The target is an Arm DNA-binding domain-containing protein from Sphingobacteriaceae, possibly a single domain of it.

Target sequence: MEQEKRSTFKLLFYLKKNEPKKNGNVPVMGRITIDGIPKSFSTKLDINPNNWDLKHGRVLGKSAQALGTNLKLDNIRVRINKIYDDMLKDEGFATAQKVKLSFLGVGVMDDAILKVFKEQNEDFEKMVTSRPVGR

The binder is an antibody Fv, starting from: VH: EVQLVQSGAEVKKPGSSVKVSCKASGGSFSTSNISWVRQAPGQGLEWMGVIIVAYRLANYAQKFQGRVTITADESTSTAYMELSSLRSEDTAVYYCARGFYFVFPLSSWGQGTLVTVSS VL: NFMLTQPHSVSESPGKTVTISCTRSSGSIESNSVQWYQQRPGSAPTTVIYENDLRSSGVPDRFSGSIDSSSNSASLTISGLKTEDEADYYCQSSENRTLLVVFGGGTKLTVL

Structure prediction before any mutation:
């Protein structure tokens, strides 16, 4: 009988170089590894492969695009770490599949909320801009 | 370890409604999804629907669409299932079961609530 | 939507091995994880296998789960059968993006 089970966790970002886009950028993928079992997911980001730091899994340089992309990667890491920590606290164990699926579900919900907000804002702007002034 | 405790057995007349509660303890309720699963006498498990607690987002099996409402109250760590327009075939044991966020291995089950629908 | 089909009943002698199948009607069995629940008479279900082949805490090694993509099915295998294994067994899977959970019809295991 084991004295203590230890959960291991790793998240890395890498490029899917065999799927270039029209502009030459390639998709950025994430890989969650828990207890030696990996699961990959799309970050929905892309980058010029010549600007990628393979060792650190980040965008090179200090351009606005590089800083913005790295901020988004950092945000993904924070969200996944929170899900992993919550899972360990509430269930006592974690799997890469559950963390990945939980993260993707949160992302779908966040996108849906943003779409509703954008549609409401556009409707308001159409109403304001289409009304005659001074009537 | 999350524990789920359900409300007691109920006897109902046809045409009425029933509301079963499922109180969670021993973990964070906000990270839960709560499914409701019923079992008629001698029959298998039948999924009715789920709520994702953090988003108050519910989805229902097509068979129960329009008759079932699943809700959650974070202040009391309690989920509810309400089934309306009861018929005799709704006589069953009703279980709540917990998953994590948007994934549906159901790790914890309530003890079940017998609902009897008879005239 | 998809269905999960299980045999209605299986039986086998103590000490032997039984396999309970769970066949998915549409979509790949690999697209979402498969769980197995045990339900003894008068009791709530308990999880024995999750994520296709992982045992829940306290479940003996003689319980195992597997996936077969060619037959689009999952299997629960119980070796070294004991009389205490007599129960109903349900497979379960899901479509996570649409918040859909599906149970198999259940299999009654009799240990003779």
């Amino acid at each position: 009988m084991e004295q203590e089970k230890r959960s291991t966790f790793k998240l890395l970002f890498y490029l899917k170089k065999n799927e270039p886009k029209k502009n030459g950028n390639v998709p950025v993928m994430g890989r969650i590894t828990i207890d030696g079992i990996p699961k990959s997911f799309s970050t929905k980001l892309d980058i010029n492969p010549n600007n990628w730091d393979l060792k650190h899994g980040r965008v090179l340089g200090k351009s606005a695009q590089a800083l913005g992309t790295n901020l988004k990667l950092d945000n993904i890491r924070v969200r996944i770490n929170k899900i992993y920590d919550d899972m360990l606290k509430d269930e006592g164990f974690a799997t890469a599949q559950k963390v990945k699926l939980s993260f993707l579900g949160v992302g779908v919900m966040d996108d849906a909320i943003l779409k509703v907000f954008k549609e409401q804002n556009e409707d308001f702007e159409k109403m304001v801009t289409s009304r005659p002034v001074g009537r | 370890e999350v524990q789920l405790v359900q409300s007691g057995a109920e006897v109902k007349k046809p045409g009425s409604s029933v509301k079963v509660s499922c109180k969670a303890s021993g973990g964070s309720f906000s990270t839960s999804n709560i499914s409701w699963v019923r079992q008629a006498p001698g029959q298998g498990l039948e999924w009715m629907g789920v709520i994702i607690v953090a988003y108050r987002l519910a989805n229902y099996a097509q068979k129960f669409q329009g008759r079932v409402t699943i809700t959650a109250d974070e202040s009391t760590s309690t989920a509810y299932m309400e089934l309306s327009s009861l018929r005799s075939e709704d006589t069953a044991v009703y279980y709540c079961a917990r998953g994590f966020y948007f994934v549906f291995p159901l790790s914890s089950w309530g003890q079940g609530t017998l609902v009897t629908v008879s005239s | 939507n998809f269905m999960l089909t299980q045999p209605h009943s299986v039986s086998e002698s103590p000490g032997k091995t039984v396999t309970i199948s769970c066949t998915r009607s549409s979509g790949s069995i690999e697209s979402n994880s498969v769980q197995w629940y045990q339900q003894r008479p008068g009791s709530a279900p308990t999880t024995v296998i999750y994520e296709n082949d992982l045992r829940s805490s306290g479940v003996p090694d003689r319980f195992s789960g597997s996936i077969d993509s060619s037959s689009n099915s999952a299997s629960l295998t119980i070796s070294g059968l004991k009389t205490e294994d007599e129960a109903d067994y349900y497979c379960q899977s899901s479509e996570n993006r649409t918040l859909l959970v599906v149970f198999g019809g259940g299999t009654k295991l009799t240990v003779l």

The site is a mostly helical stretch of the target, roughly Ile83 to Met109. Numbering is sequential along each chain and follows no antibody scheme. All structures and effects here are computed predictions, not measurements. Each mutant is made from, and compared with, the best design so far, called the working design.

## Mutant 1: CDR-H1 and framework

Heavy-chain Ser28Thr and light-chain Tyr50Asn enter a starting design that has no reliable placement on the target. Following these mutations, the complex shows improved predicted binding, and both are kept. The backbone of Thr28 hydrogen-bonds to target Asp90, and Asn50 grazes target Phe93. Either mutation could be responsible.

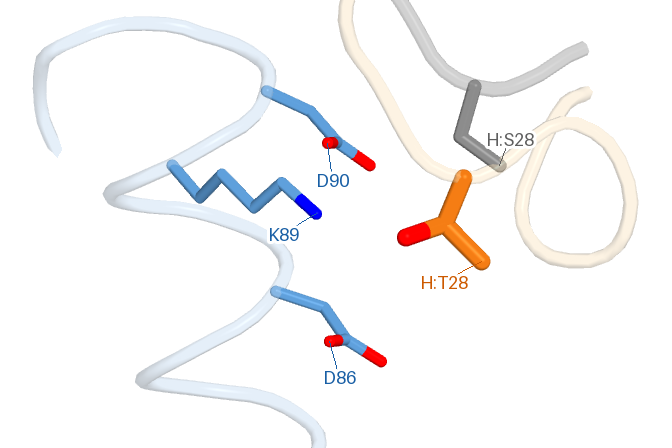
Heavy-chain Ser28Thr, with the old side chain gray, the new one orange, and target Asp86, Lys89 and Asp90 blue. Throughout, dashed lines are the polar contacts of just the one model drawn; the text goes by what most predictions agree on, which may be fewer bonds.

## Mutant 2: CDR-H3

Heavy-chain Phe100Trp enlarges a ring resting against target Ile83, Asp86, Met87 and Ser102. When it is modeled, the complex is destabilized, so Phe100 stays. No dependable pose emerges, suggesting that this version of the Fv does not readily accommodate the larger ring.

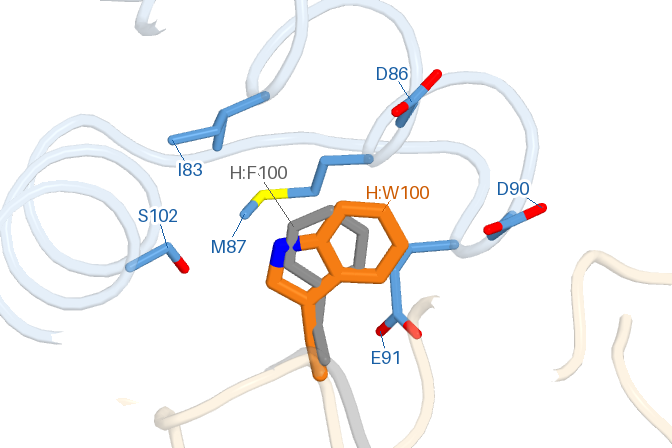
Heavy-chain Phe100Trp among target Ile83, Asp86, Met87 and Ser102.

## Mutant 3: CDR-H2 and CDR-H3

The heavy chain takes Tyr55Thr, Phe102Tyr and Ser107Gly. Tyr55 lies against target Met109 and Ile113 and hydrogen-bonds to Asp110, Phe102 covers target Gly105 and Met109, and Ser107 hydrogen-bonds to target Glu91. Carrying all three, the Fv is predicted to bind more weakly, and they are dropped. Its placement becomes uncertain, perhaps because several contacts are disturbed at once.

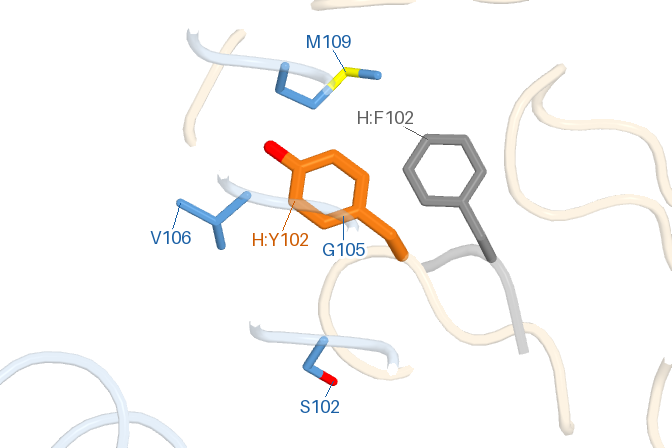
Heavy-chain Phe102Tyr beside target Ser102, Gly105, Val106 and Met109.

## Mutant 4: CDR-H3 and CDR-L2

Heavy-chain Phe100Tyr and Phe102Pro alter the rings facing target Met87 and Met109 respectively, while light-chain Ser57Gly changes a residue without lasting contact. This mutant's predicted affinity is far lower than the working design's, and it is discarded. It finds no clear pose. Proline may distort the loop, and the added hydroxyl may be costly to bury.

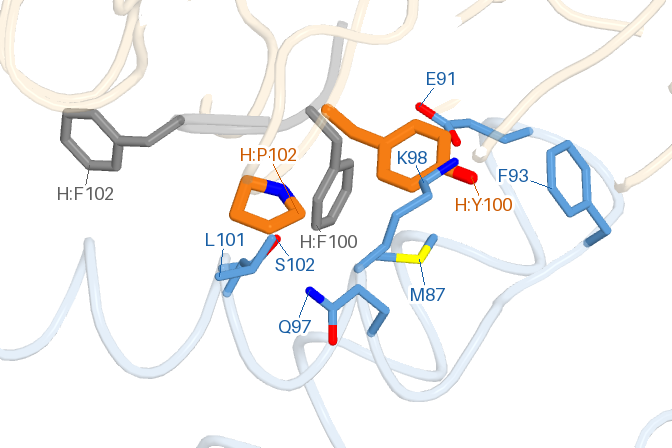
Heavy-chain Phe100Tyr and Phe102Pro, overlaid on the working design's pose, with target Met87, Glu91, Lys98 and Ser102.

## Mutant 5: CDR-H3 and framework

Heavy-chain Tyr101Arg replaces a ring lying on target Ser102 and Val106, and light-chain Asn50Tyr restores tyrosine near target Phe93. Together, the changes greatly decrease computed affinity, and neither is kept. The Fv no longer docks convincingly. A charge beside the valine, bulk at position 50, or both could be the cause.

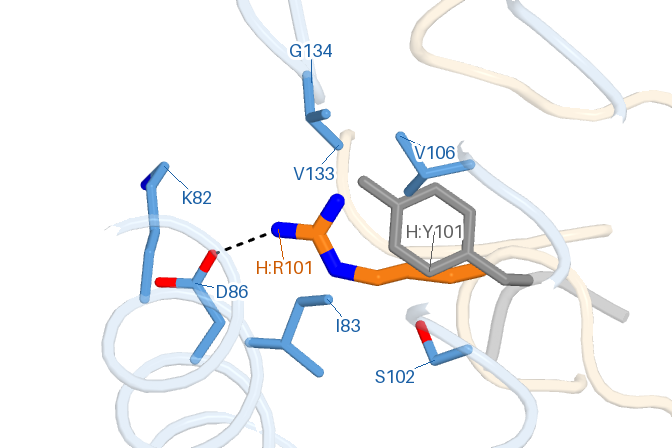
Heavy-chain Tyr101Arg with target Ile83, Asp86, Ser102 and Val106.

## Mutant 6: CDR-H1 and CDR-L2

Heavy-chain Thr31Lys accompanies light-chain Leu54Ser. Thr31 touches target Asp86 and hydrogen-bonds to Asp90, while Leu54 skims target Thr95. Predicted binding is weaker than that of the working design, which stands. The pose is unresolved. Although lysine complements the acidic patch in charge, it may be too long to replace threonine's close hydrogen bond.

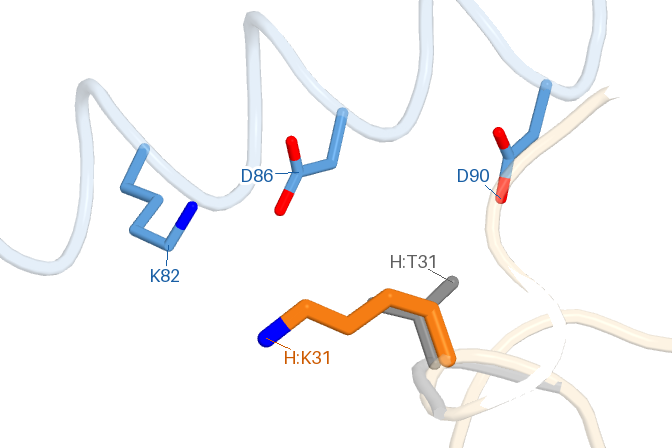
Heavy-chain Thr31Lys near target Lys82, Asp86 and Asp90.

## Mutant 7: CDR-H3 and CDR-L1

Heavy-chain Phe100Trp returns with heavy-chain Pro105Leu and light-chain Ser33Asp. Of the old residues, only Phe100 has steady contacts, around target Ile83 and Met87. Following these mutations, modeled binding improves, and all three join the working design.

The Fv shifts. Trp100 lies against target Ile83, Asp86, Met87, Asp90 and Glu91 and hydrogen-bonds to Asp90. Asp33 hydrogen-bonds to target Gln97, and Leu105 brushes target Lys98. That lysine gains a hydrogen bond with light-chain Asn50 and a salt bridge with light-chain Glu51, while heavy-chain Tyr55 loses its bond to target Asp110. Since tryptophan alone is unfavorable, its fit probably depends on one or both companion mutations.

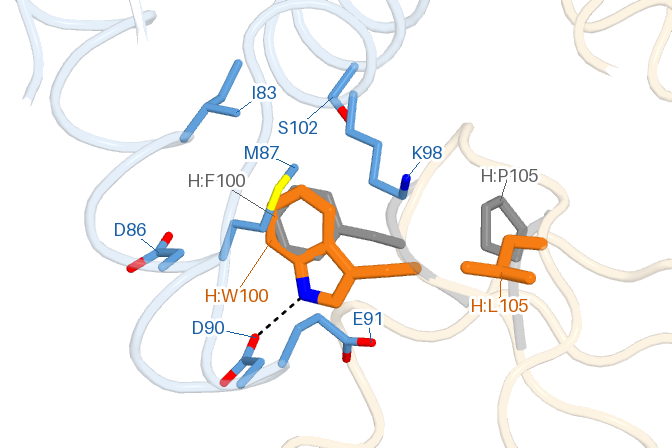
Heavy-chain Phe100Trp and Pro105Leu with target Ile83, Met87, Asp90 and Lys98.

## Mutant 8: CDR-H3 and CDR-L3

Heavy-chain Ser107Arg and light-chain Asn96Leu replace residues that scarcely reach target Glu91 and Leu101, respectively. When the pair is modeled, the complex is stabilized, and both carry forward. Arg107 forms a salt bridge with target Glu91 and leans on Phe93, while Leu96 settles against target Leu104 and Gly105. Light-chain Leu99 also gains contact with target Met109. Charge pairing and nonpolar packing may both contribute.

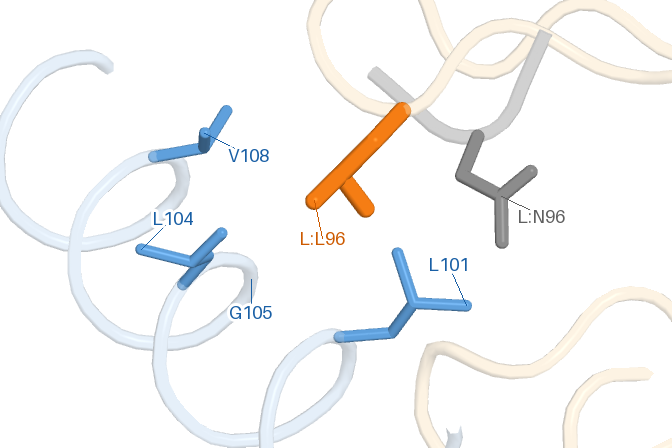
Light-chain Asn96Leu beside target Leu101, Leu104, Gly105 and Val108.

## Mutant 9: CDR-L2 and CDR-L3

The light chain takes Glu51Gln, Leu54Asp and Leu96Glu. Glu51 pairs with target Lys98 and hydrogen-bonds to Thr95, Leu54 lightly touches both, and Leu96 meets target Leu104 and Gly105. Carrying these mutations, the Fv is expected to be a much weaker binder, and they are rejected. No trustworthy pose remains, plausibly because Gln51 cannot form the salt bridge and Glu96 brings charge to a nonpolar patch.

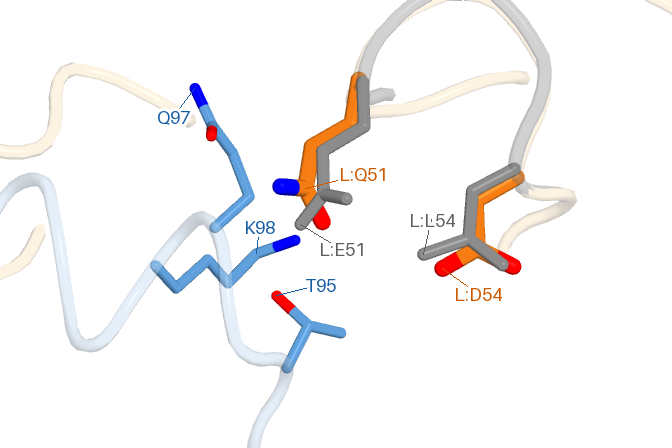
Light-chain Glu51Gln and Leu54Asp, overlaid on the working design's pose, with target Thr95, Gln97 and Lys98.

## Mutant 10: CDR-H3 and CDR-L3

Heavy-chain Leu106Gly removes a side chain with no consistent target contact, and light-chain Arg97Pro replaces one grazing target Val108. Computed affinity is far lower, so the working design is unchanged. Neither position gains contacts, but the Fv shifts. Despite new contacts elsewhere, target Glu91 loses its salt bridge to heavy-chain Arg98 and its packing with heavy-chain Trp100. Glycine and proline may act indirectly by reshaping the loops.

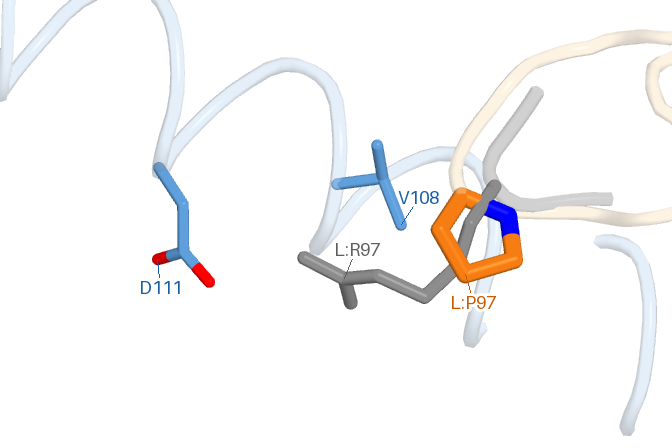
Light-chain Arg97Pro near target Val108 and Asp111.

## Mutant 11: framework

Light-chain Asn50Tyr, now alone, replaces a hydrogen-bond partner of target Lys98. The change sharply decreases predicted affinity and is not kept. Tyrosine presses against target Met1, Phe93 and Lys98 without that bond, and light-chain Leu99 loses target Met109. A small polar residue apparently suits this spot, which suggests that Tyr50Asn contributes to the gain in mutant 1.

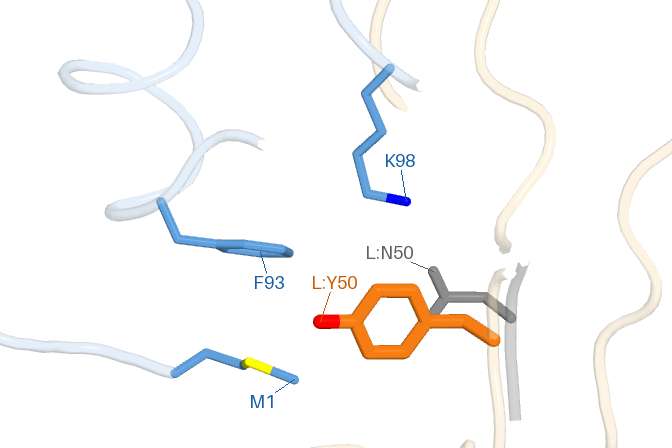
Light-chain Asn50Tyr with target Met1, Phe93 and Lys98.

## Mutant 12: CDR-H2 and CDR-H3

Heavy-chain Leu57Gly and Phe102Tyr change two residues touching target Met109, with Phe102 also covering target Ser102, Gly105 and Val106. This mutant's modeled binding is weaker than the working design's, and it is set aside. Tyr102 keeps the same neighbors, whereas Gly57 loses contact. Reduced cover of the methionine is a likely cost, though the hydroxyl may also matter.

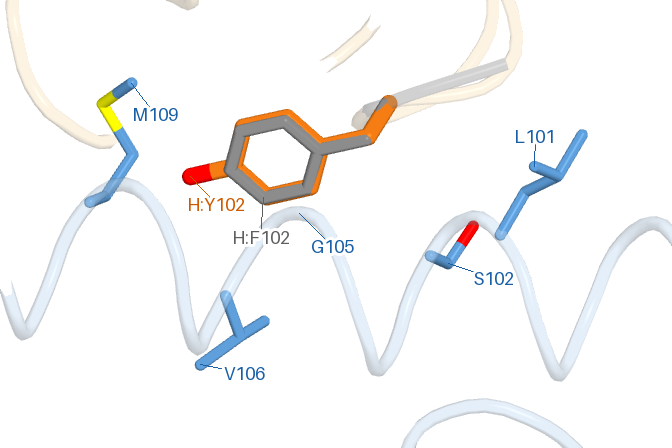
Heavy-chain Phe102Tyr among target Leu101, Ser102, Gly105, Val106 and Met109.

## Mutant 13: CDR-H3 and CDR-L1

Heavy-chain Trp100Phe and light-chain Asp33Ser revert residues bonded to target Asp90 and Gln97, respectively, and heavy-chain Phe102Leu replaces the ring over target Gly105. Following these mutations, predicted binding is severely impaired, and none is retained. The Fv has no settled position. Losing those hydrogen bonds, the flat ring at 102, or both could explain this.

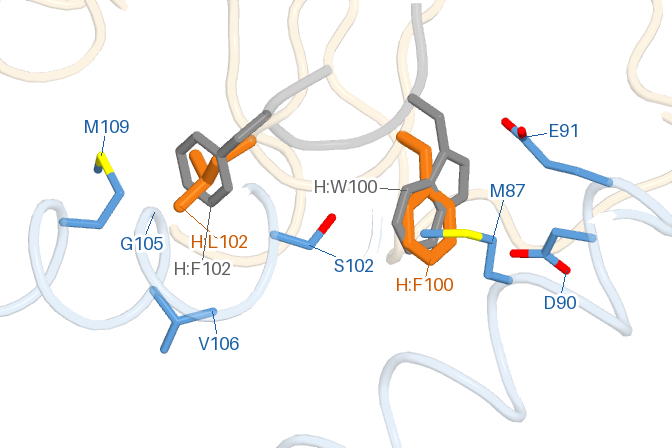
Heavy-chain Trp100Phe and Phe102Leu with target Met87, Asp90, Gly105 and Met109.

## Mutant 14: CDR-H1

Heavy-chain Thr31Asn swaps a residue that hydrogen-bonds to target Asp90. When it is modeled, the complex is stabilized, and Asn31 enters the working design. It bonds to the same aspartate, so the contacts do not explain the gain. The amide may offer better geometry.

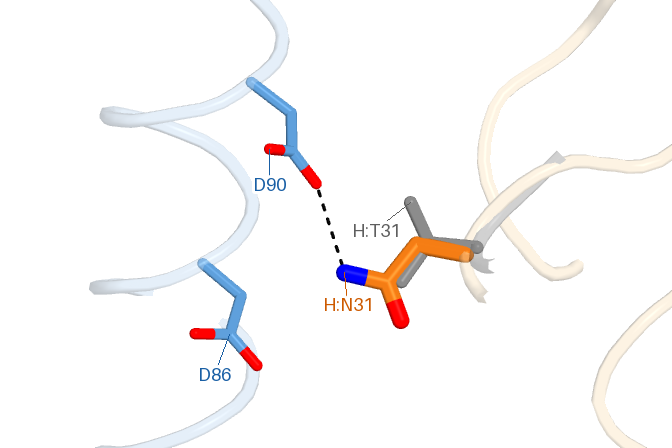
Heavy-chain Thr31Asn beside target Asp86 and Asp90.

## Mutant 15: CDR-H2 and CDR-H3

Heavy-chain Tyr55Trp enlarges a ring on target Met109, and heavy-chain Leu105His changes a residue just reaching target Lys98. Carrying both, the Fv is predicted to be a weaker binder, and neither stays. Trp55 adds contact with target Val106. His105 still only brushes target Lys98, which loses its bonds to light-chain Asn50 and Glu51. That loss may outweigh the added packing.

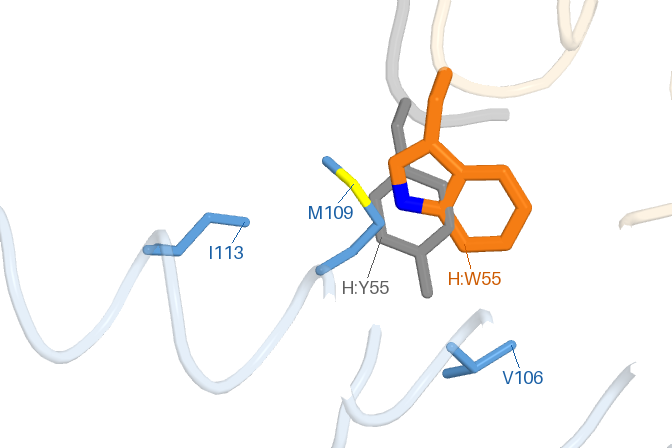
Heavy-chain Tyr55Trp near target Val106, Met109 and Ile113.

## Mutant 16: CDR-H3

Heavy-chain Tyr101Phe removes the hydroxyl from a ring on target Ser102 and Val106, and heavy-chain Val103Trp enlarges a residue against target Lys98. Predicted affinity is far lower, and the mutant is dropped. No reliable complex emerges. Tryptophan may crowd the lysine, although an effect of the missing hydroxyl cannot be excluded.

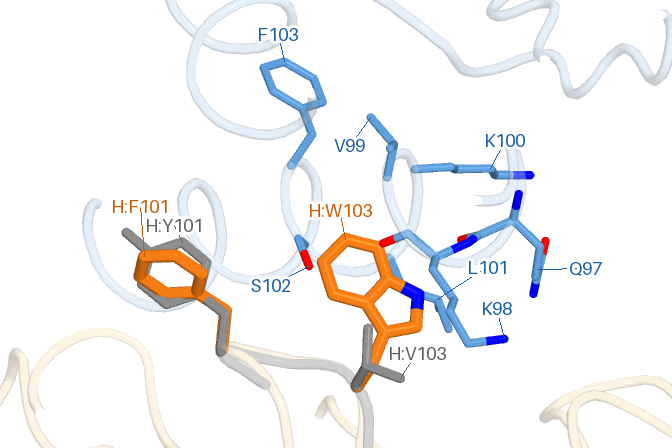
Heavy-chain Val103Trp and Tyr101Phe, overlaid on the working design's pose, with target Gln97 through Phe103.

## The best design and what the predictions favor

Mutant 14 is the best overall, with a confidently modeled interface and far better predicted binding than the start. It carries heavy-chain Ser28Thr, Thr31Asn, Phe100Trp, Pro105Leu and Ser107Arg, and light-chain Ser33Asp, Tyr50Asn and Asn96Leu.

Its sequence: VH: EVQLVQSGAEVKKPGSSVKVSCKASGGTFSNSNISWVRQAPGQGLEWMGVIIVAYRLANYAQKFQGRVTITADESTSTAYMELSSLRSEDTAVYYCARGWYFVFLLRSWGQGTLVTVSS VL: NFMLTQPHSVSESPGKTVTISCTRSSGSIESNDVQWYQQRPGSAPTTVINENDLRSSGVPDRFSGSIDSSSNSASLTISGLKTEDEADYYCQSSELRTLLVVFGGGTKLTVL

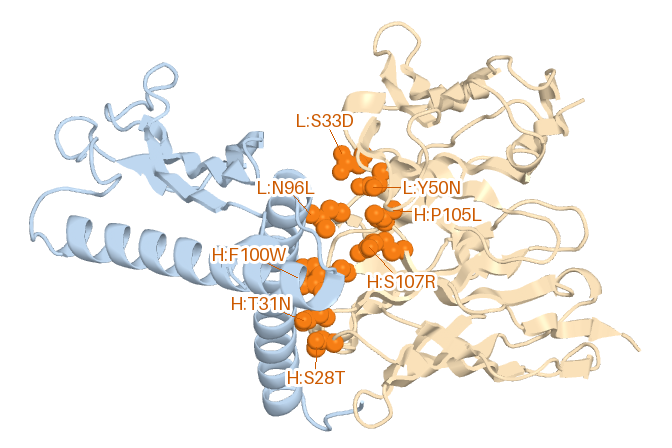
The whole final complex, with the target pale blue, the binder pale orange and side chains that differ from the start as orange spheres.

The predictions favor an aromatic core of heavy-chain Trp100, Tyr101 and Phe102 against the target's helices, although Trp100 is favored only in the company of heavy-chain Leu105 and light-chain Asp33. Hydrophobic side chains extend this core: heavy-chain Tyr55 and Leu57 and light-chain Leu99 on target Met109, and light-chain Leu96 on target Leu104.

The favored polar partners are specific. Target Asp90 takes short hydrogen-bond donors at heavy-chain 28 and 31, and target Glu91 takes arginines at heavy-chain 98 and 107. Target Thr95, Gln97 and Lys98 are met by light-chain Asp33, Asn50 and Glu51.

The clearest thing to avoid is tyrosine at light-chain 50. Less directly, the combined mutants argue against crowding target Lys98 or removing its acidic partner, placing charge on the nonpolar patches, and introducing glycine or proline into the binding loops.